# Substitutions in a minibinder against glutaredoxin

Target, a glutaredoxin from Alphaproteobacteria: MAKVEIYTGMMCGFCSRALRLLDSKNVQYEQIDVSLSSELRAQMRSRAGGKTSVPQIFIDGDHIGGCRELYALETAGHLDGLLAA

Starting minibinder, 74 residues: GDAELMAALPDFVRENLRYQWDDVEDDAELEEEVEDVEKSGQLAKLLKAPLSEAQRRRILRLVWEEVKRDKAAR

Predicted structure:
Amino acid sequence: MAKVEIYTGMMCGFCSRALRLLDSKNVQYEQIDVSLSSELRAQMRSRAGGKTSVPQIFIDGDHIGGCRELYALETAGHLDGLLAA
Amino acid sequence: GDAELMAALPDFVRENLRYQWDDVEDDAELEEEVEDVEKSGQLAKLLKAPLSEAQRRRILRLVWEEVKRDKAAR
Repeated sequence: MAKVEIYTGMMCGFCSRALRLLDSKNVQYEQIDVSLSSELRAQMRSRAGGKTSVPQIFIDGDHIGGCRELYALETAGHLDGLLAA
Repeated sequence: GDAELMAALPDFVRENLRYQWDDVEDDAELEEEVEDVEKSGQLAKLLKAPLSEAQRRRILRLVWEEVKRDKAAR
């Protein structure tokens, strides 16, 4: 099964939507809350190509993007294959 | 007014929203976020003063206007 990491923050509706999609797949993921940590925000920014927004999702270390990108993979029928790897 | 509304918003909450919304594409996407935030009740819990739903929504939109202004300046 793929290693899934998701960076989240306070008051983040898109984070909730992304988490709902992942939960619907019955996959395990590591949630990394950046709300009160400049260190974790810097870590996310470094891994996400400079992006500061949440959520940011990584599958097997590969940067997927945020909520929009995750849902686009689902709509295209690609997400299940990535999660199963 | 708007100044009094923004004064009810803690600085750390405002800062977190600003960095989170930097990648939001347009007003319509932001309105989806506003709806989710209000449904969760999280903003009401974090404000320095009890405000109406309309006032809370106004605060969120004011923060969004700050984000858009800063993005346009870049």

The site includes the target loop Met10–Met11–Cys12 and the following helix, which carries Gly13, Phe14 and Arg17. It extends to target Ser35, Arg41, Arg68 and the Thr52–Val54 loop. In the starting design, binder helix 2 runs from target Met10 and Met11 toward Thr52, helix 3 lies against target Gly13 and Phe14, and helix 4 touches target Met11.

All structures here are computed, as is every verdict on whether a substitution helps, harms or leaves binding unchanged; nothing is measured. Substitutions are always in the binder, and each mutant is compared with the parent, the best design so far.

## Val37His

Val37His scores below the starting design, which remains the parent. Val37, in helix 3, rests against target Met11. The mutant cannot be placed reliably on the target, so its contacts are unknown. A larger, more polar imidazole plausibly fits less well than valine beside the methionine.

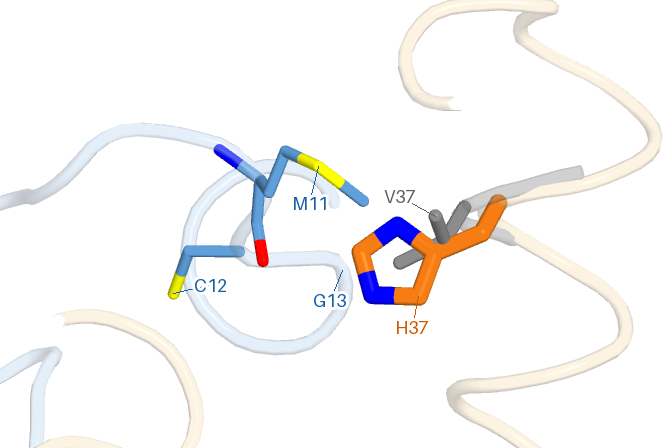
Val37His, with the old side chain in gray, the new one in orange and target Met11, Cys12 and Gly13 in blue. In every panel, a dashed line is a polar contact in that particular model; the discussion ignores those that don't recur across predictions.

## Asn16His

Asn16His is predicted to strengthen binding and becomes the parent. In helix 2, Asn16 touches target Met10 and hydrogen-bonds to the backbone of target Ser35. Histidine keeps the packing and bonds instead to the target's Met10 backbone and Arg41. Its ring may cover the methionine better than the small amide does.

Nearby, binder Gln20 moves its hydrogen bond from the backbone of target Met10 to that of Val54. Binder Glu25 loses its salt bridge to target Arg68, and binder Glu29 leaves target Phe14.

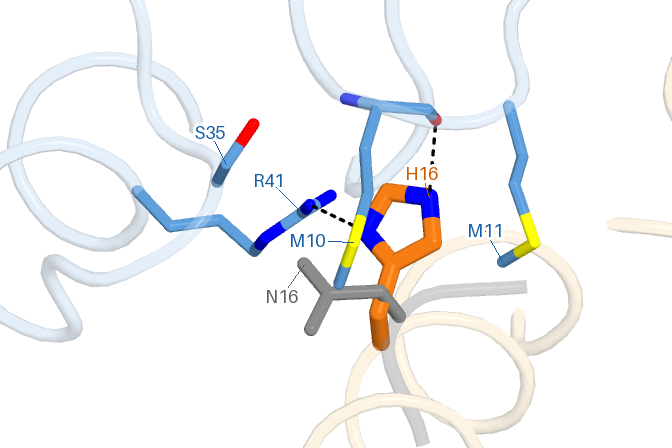
Asn16His beside target Met10, Met11, Ser35 and Arg41.

## Ser40Asn

With Ser40Asn the modelled interaction gets weaker, so serine stays. Ser40 in helix 3 lies against target Met11, whereas asparagine finds no lasting partner. Binder Leu46 also loses touch with that methionine, which suggests that the larger side chain disturbs the packing around it.

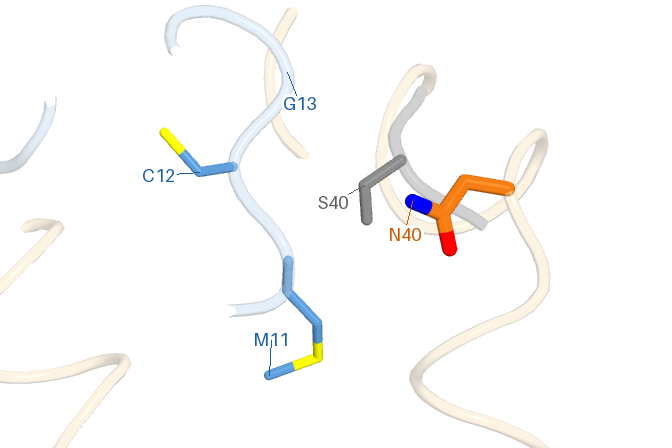
Ser40Asn with target Met11, Cys12 and Gly13.

## His16Asp

His16Asp is inferior by the score and is dropped. Aspartate forms a salt bridge with target Arg41 but gives up both the packing and the backbone hydrogen bond at target Met10. Binder Gln20 switches back from the target's Val54 backbone to that of Met10, and binder Glu29 gains a salt bridge to target Arg68. Covering the methionine appears to matter more at position 16 than pairing charges.

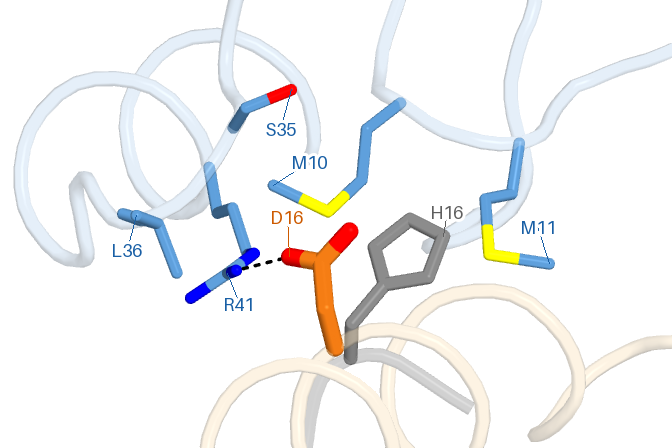
His16Asp among target Met10, Met11, Ser35, Leu36 and Arg41.

## Leu17Ala

Leu17Ala is far less likely to bind, by the model, and leucine is kept. Leu17 reaches from helix 2 to target Met11, and the alanine mutant has no dependable bound arrangement. Shortening the side chain probably removes nonpolar surface that shelters the methionine, and may also loosen the binder's own core.

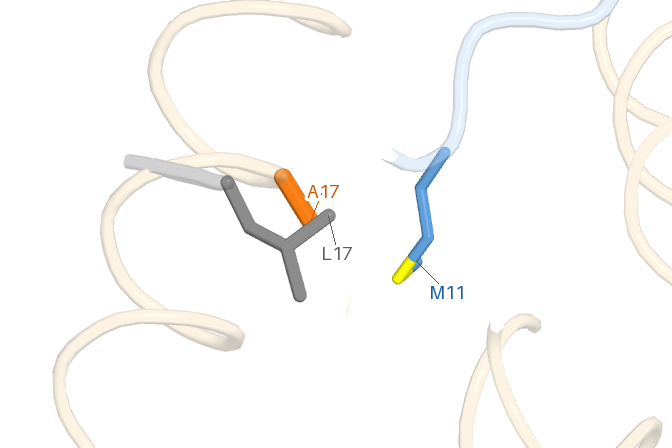
Leu17Ala next to target Met11.

## His16Met/Glu33Val/Asp36Leu

His16Met/Glu33Val/Asp36Leu scores far below the parent and is discarded. In the parent, His16 engages target Met10 and Arg41, while Glu33 in helix 3 only grazes target Phe14. Binder Asp36 now makes the hydrogen bonds to the target's Gly13 and Phe14 backbone that Glu33 makes in the starting design.

The mutant's placement is uncertain. Its nonpolar side chains cannot reproduce the hydrogen bonds of His16 or Asp36, a likely cost, but no single substitution can be blamed.

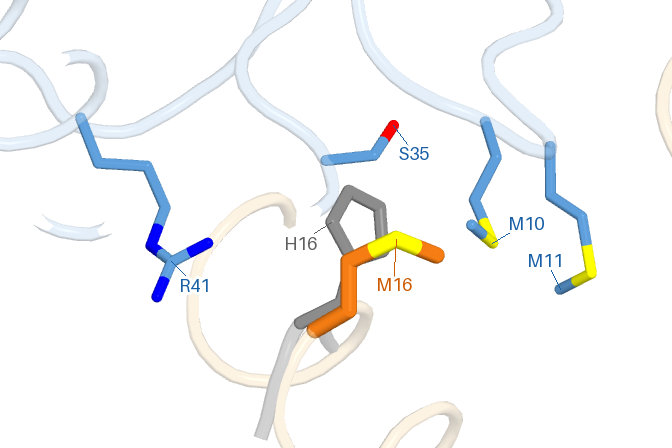
His16Met with target Met10, Met11, Ser35 and Arg41.

## His16Leu/Gln20His/Lys39Trp

His16Leu/Gln20His/Lys39Trp is predicted to weaken binding greatly, and the parent stands. Along with the His16 contacts, it puts at risk those of Gln20 in helix 2, which touches target Ser53 and bonds to the target Val54 backbone. Lys39 in helix 3 sits near the like charge of target Arg17, yet any relief from removing it evidently falls short. With no trustworthy complex for the mutant, the contacts cannot identify the cause.

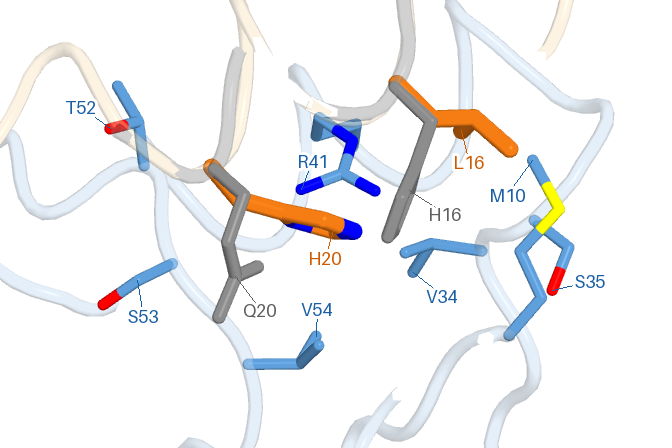
Gln20His and His16Leu, laid onto the parent's pose, with target Met10, Val34, Ser35, Arg41 and Thr52–Val54.

## Gln20Glu/Glu32Thr/Lys39Glu

Gln20Glu/Glu32Thr/Lys39Glu is superior by the score, and all three substitutions are carried forward. Glu20 keeps glutamine's contacts with target Ser53 and Val54, and its own backbone now bonds to target Thr52. Position 32, in helix 3, trades a salt bridge with target Arg68 for threonine packing against target Phe14. Glu39 turns a likely repulsion from target Arg17 into a salt bridge.

In helix 2, binder Asp22 gains a salt bridge to target Arg45, and binder Asp23 adds packing and a hydrogen bond at target Thr52. A better charge match to this arginine-rich surface is a reasonable explanation, though the individual contributions are not separated.

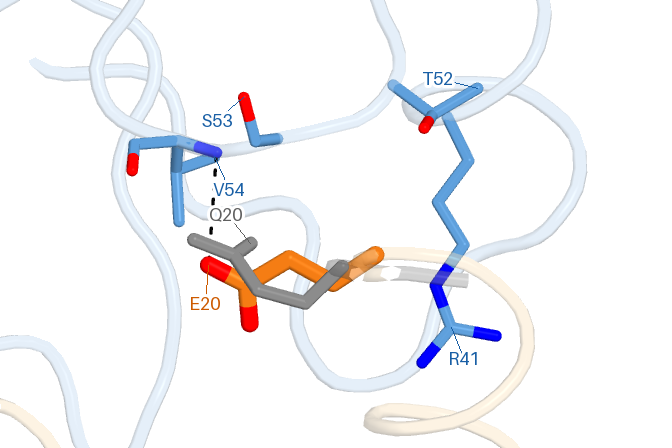
Gln20Glu with target Arg41, Thr52, Ser53 and Val54.

## Val13Leu

The modelled interaction gets much weaker with Val13Leu, which is not retained. Val13 in helix 2 contacts target Met11, and the mutant settles into no convincing position. Leucine is also nonpolar, but it is longer and branches differently, so the space beside the methionine may be too tight for it.

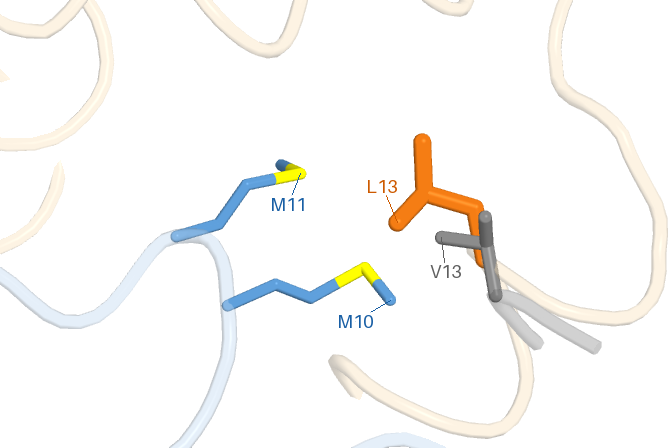
Val13Leu beside target Met10 and Met11.

## His16Ile

His16Ile scores above the parent and replaces it. In that parent, histidine touches target Met10 and bonds to its backbone but no longer bonds to target Arg41. Isoleucine gives up the hydrogen bond and packs against both residues. Binder Glu20 also leaves target Ser53 and Val54 to lie against Arg41 and form a salt bridge with it.

As with His16Asp, the inference is that position 16 benefits more from packing than from polar bonds. A branched hydrocarbon can suit both a methionine and the aliphatic stem of an arginine.

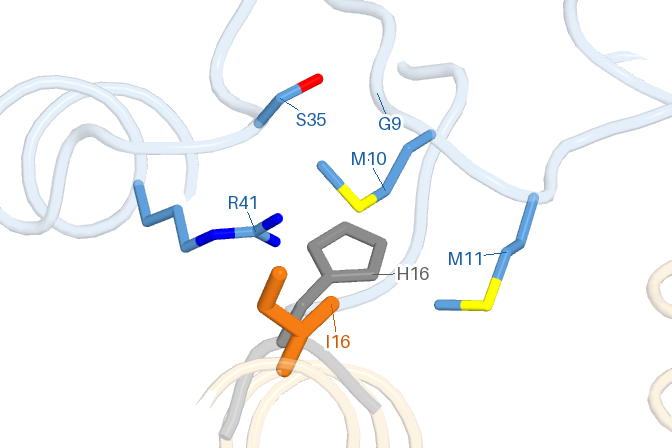
His16Ile among target Gly9, Met10, Met11, Ser35 and Arg41.

## Ile16Tyr/Asp36Ser/Leu46Arg

By the score, Ile16Tyr/Asp36Ser/Leu46Arg is far inferior, and it is set aside. Tyr16 bonds to the target Met10 backbone and touches target Met10, Met11 and Leu36, but not Arg41. Ser36 keeps hydrogen bonds to the target's Gly13 and Phe14 backbone, without aspartate's charge. In helix 4, Arg46 only brushes the target methionines, where leucine packs against Met11.

Binder Leu17 also loses target Met11, and binder Tyr19 loses target Thr52. Disturbed packing and the missing charge may outweigh the new contacts, but the substitutions cannot be judged separately.

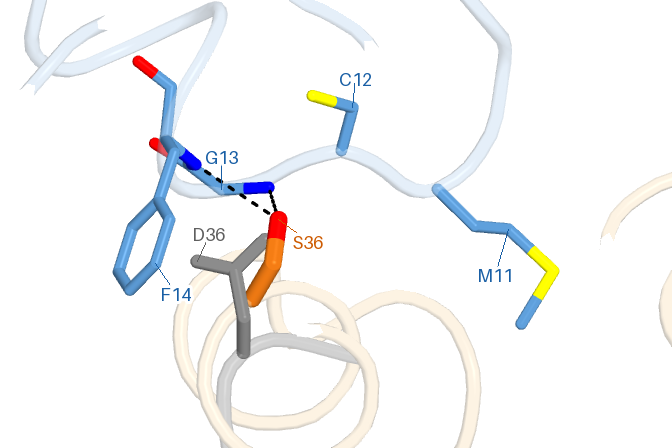
Asp36Ser with target Met11, Cys12, Gly13 and Phe14.

## Asp22Tyr

Asp22Tyr makes the design much less likely to bind, by the model, so aspartate stays. Asp22 in helix 2 forms a salt bridge with target Arg45, and no well-defined complex emerges with tyrosine. The neutral ring cannot replace that charge pair, which may explain the result, although its bulk could also contribute.

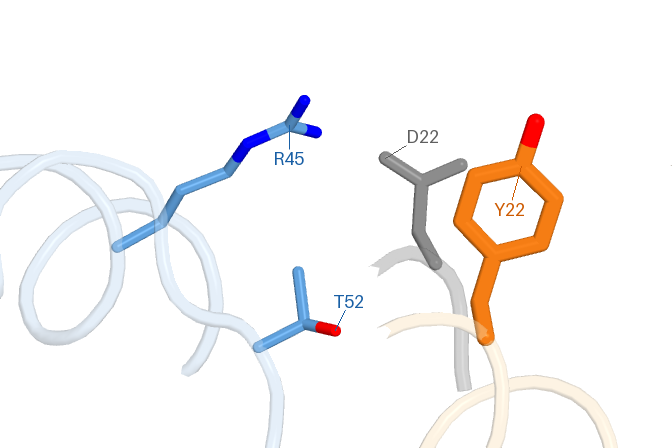
Asp22Tyr near target Arg45 and Thr52.

## Glu39Tyr

Glu39Tyr scores far below the parent and is dropped. Tyrosine gives up the salt bridge to target Arg17, instead touching target Met11 and bonding to its backbone. Binder Ile16 also loses contact with target Arg41. Extra contact with the methionine seems a poor exchange for an acid facing the arginine.

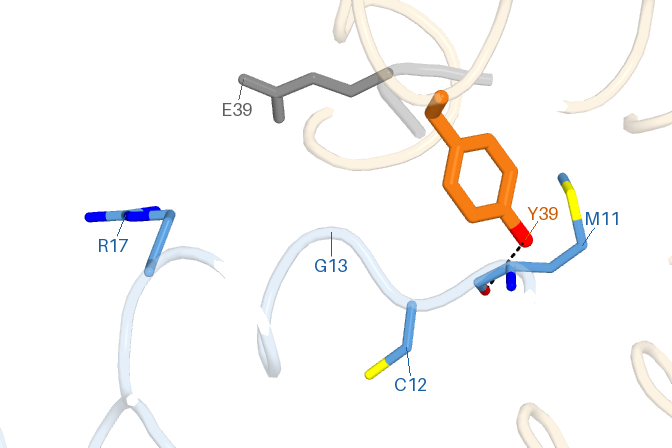
Glu39Tyr with target Met11, Cys12, Gly13 and Arg17.

## Gln42Ile

Gln42Ile is predicted to weaken binding sharply, leaving the parent in place. Gln42 in helix 4 both lies against target Met11 and hydrogen-bonds to its backbone. Isoleucine preserves only the packing, and binder Ile16 and Glu20 stop packing against target Arg41. The amide's hydrogen bond may help set the binder's position across the whole site.

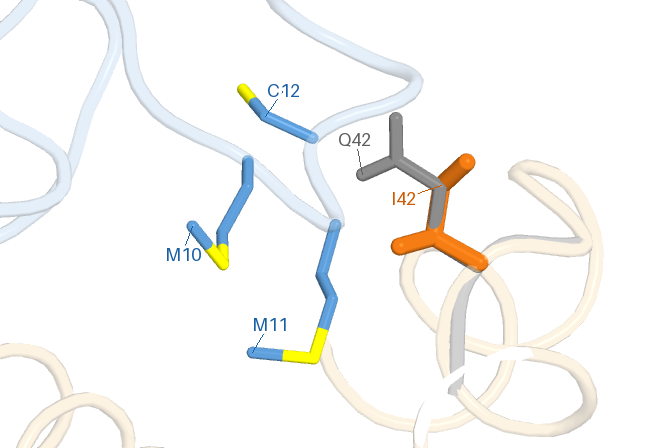
Gln42Ile beside target Met10, Met11 and Cys12.

## Asp36Leu

With Asp36Leu alone, the modelled interaction gets far weaker, and aspartate is retained. Leucine still touches target Gly13 and Phe14 but cannot bond to their backbone. Those residues begin a helix, where exposed NH groups typically favor a carboxylate, so leucine probably covers them without satisfying them.

Binder Val13 also loses target Met11, and binder Ile16 and Glu20 lose their packing against target Arg41. Gains elsewhere, including a salt bridge from binder Glu29 to target Arg68, do not appear to compensate.

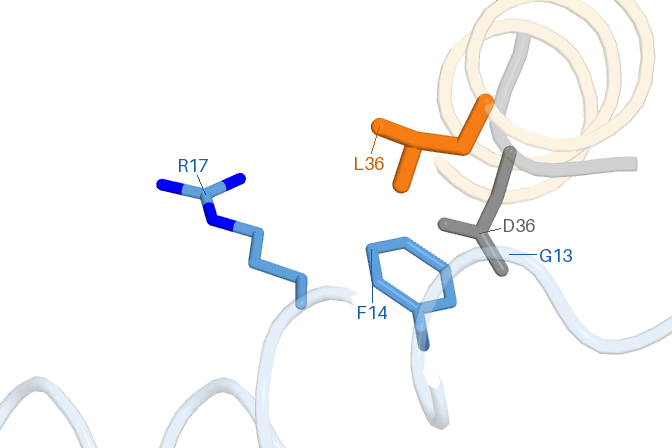
Asp36Leu, with the parent laid onto the mutant's pose, beside target Gly13, Phe14 and Arg17.

## Phe12Tyr/Asp23Leu/Asp36Glu

Phe12Tyr/Asp23Leu/Asp36Glu is greatly inferior by the score and is discarded. In the parent, Phe12 in helix 2 covers target Met10 and Leu36, Asp23 bonds to the backbone and side chains of target Thr52 and Ser53, and Asp36 caps the target helix at Gly13.

The mutant has no reliable docked geometry. Tyrosine adds a hydroxyl at a nonpolar patch, leucine removes a hydrogen-bonding carboxylate, and glutamate lengthens the capping side chain. Any of these could be responsible.

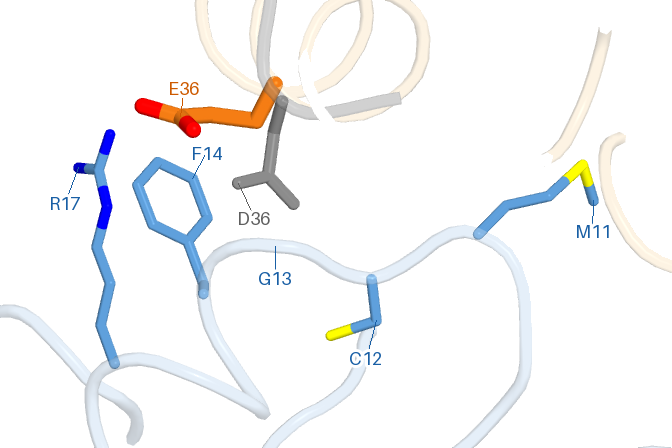
Asp36Glu, laid onto the parent's pose, with target Met11–Phe14 and Arg17.

## Asp36Gly/Glu39Asp/Leu46Met

By the model, Asp36Gly/Glu39Asp/Leu46Met is far less likely to bind, and none of it is kept. Its position on the target is unresolved, so explanations rest on the parent's contacts. Glycine removes the carboxylate facing target Gly13 and Phe14 and may destabilize helix 3. Aspartate at 39 has less reach toward target Arg17, and methionine at 46 offers target Met11 a more flexible partner. Their separate effects are unknown.

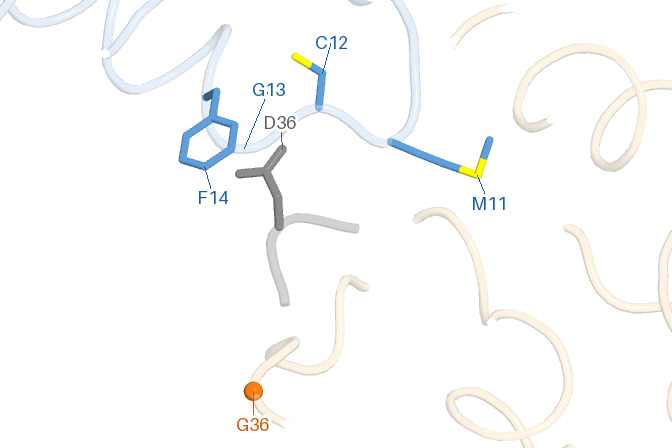
Asp36Gly, laid onto the parent's pose, with target Met11, Cys12, Gly13 and Phe14.

## Gln42His

Gln42His scores far below the parent, so glutamine stays. The model gives no firm placement in which to look for glutamine's packing and backbone hydrogen bond at target Met11. Histidine can donate a hydrogen bond, but its rigid ring may not reach the same point. Together with Gln42Ile, this suggests that both the amide and its reach matter.

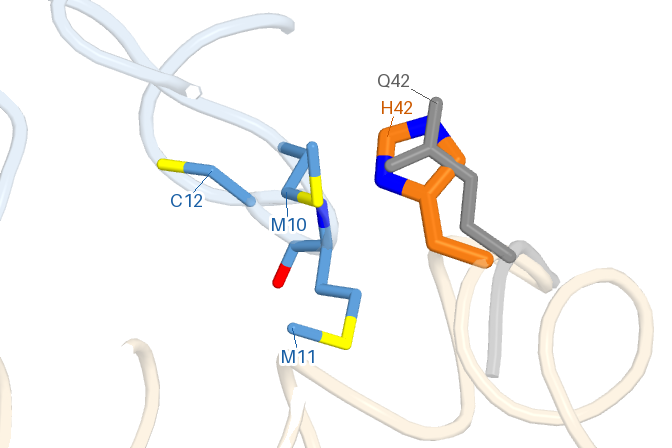
Gln42His, laid onto the parent's pose, with target Met10, Met11 and Cys12.

## Final design

The best design carries Asn16Ile/Gln20Glu/Glu32Thr/Lys39Glu. It scores far above the starting design, and its interface is predicted with confidence.

Final sequence: GDAELMAALPDFVREILRYEWDDVEDDAELETEVEDVEESGQLAKLLKAPLSEAQRRRILRLVWEEVKRDKAAR

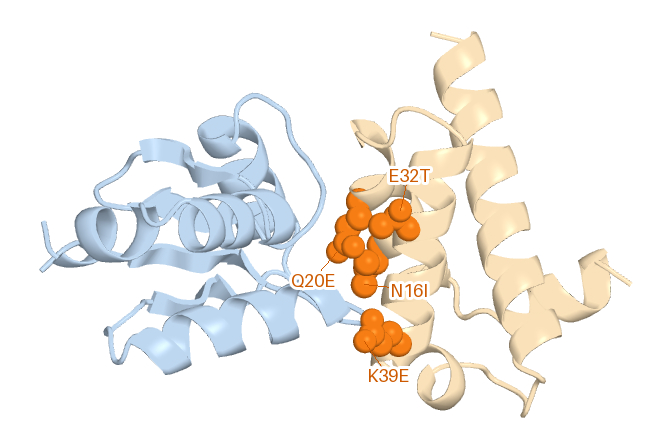
The whole final complex, with the target in pale blue, the binder in pale orange and side chains that differ from the start as orange spheres.

## What this target wants from a binder

The predictions favor a close-fitting, largely nonpolar pocket around target Met11, built from binder Val13, Leu17, Val37, Ser40, Leu43 and Leu46, with Gln42 bonding to the methionine's backbone. Target Met10 is best covered by nonpolar side chains, here binder Phe12 and Ile16. Among single substitutions at position 16, isoleucine is preferred to histidine, and histidine to asparagine or aspartate.

Around this center, the predictions favor acids. Binder Asp36 caps the target helix at Gly13 and Phe14, and binder Asp23 bonds to target Thr52 and Ser53. Binder Glu20, Asp22 and Glu39 pair with target Arg41, Arg45 and Arg17, respectively. Binder Tyr19 adds packing against target Arg41 and Thr52, as does binder Thr32 against target Phe14. Positions 12, 19, 20, 23, 32, 43 and 46 are never varied alone, so their preferences are less certain.

The predictions argue against resizing the pocket residues at 13, 17, 37 and 40, replacing the amide at 42, or exchanging the acids at 22, 36 and 39 for bulky neutral side chains. Hydrophobic packing is favored at position 16, but it does not make up for a lost hydrogen bond to the target backbone at 36 or 42.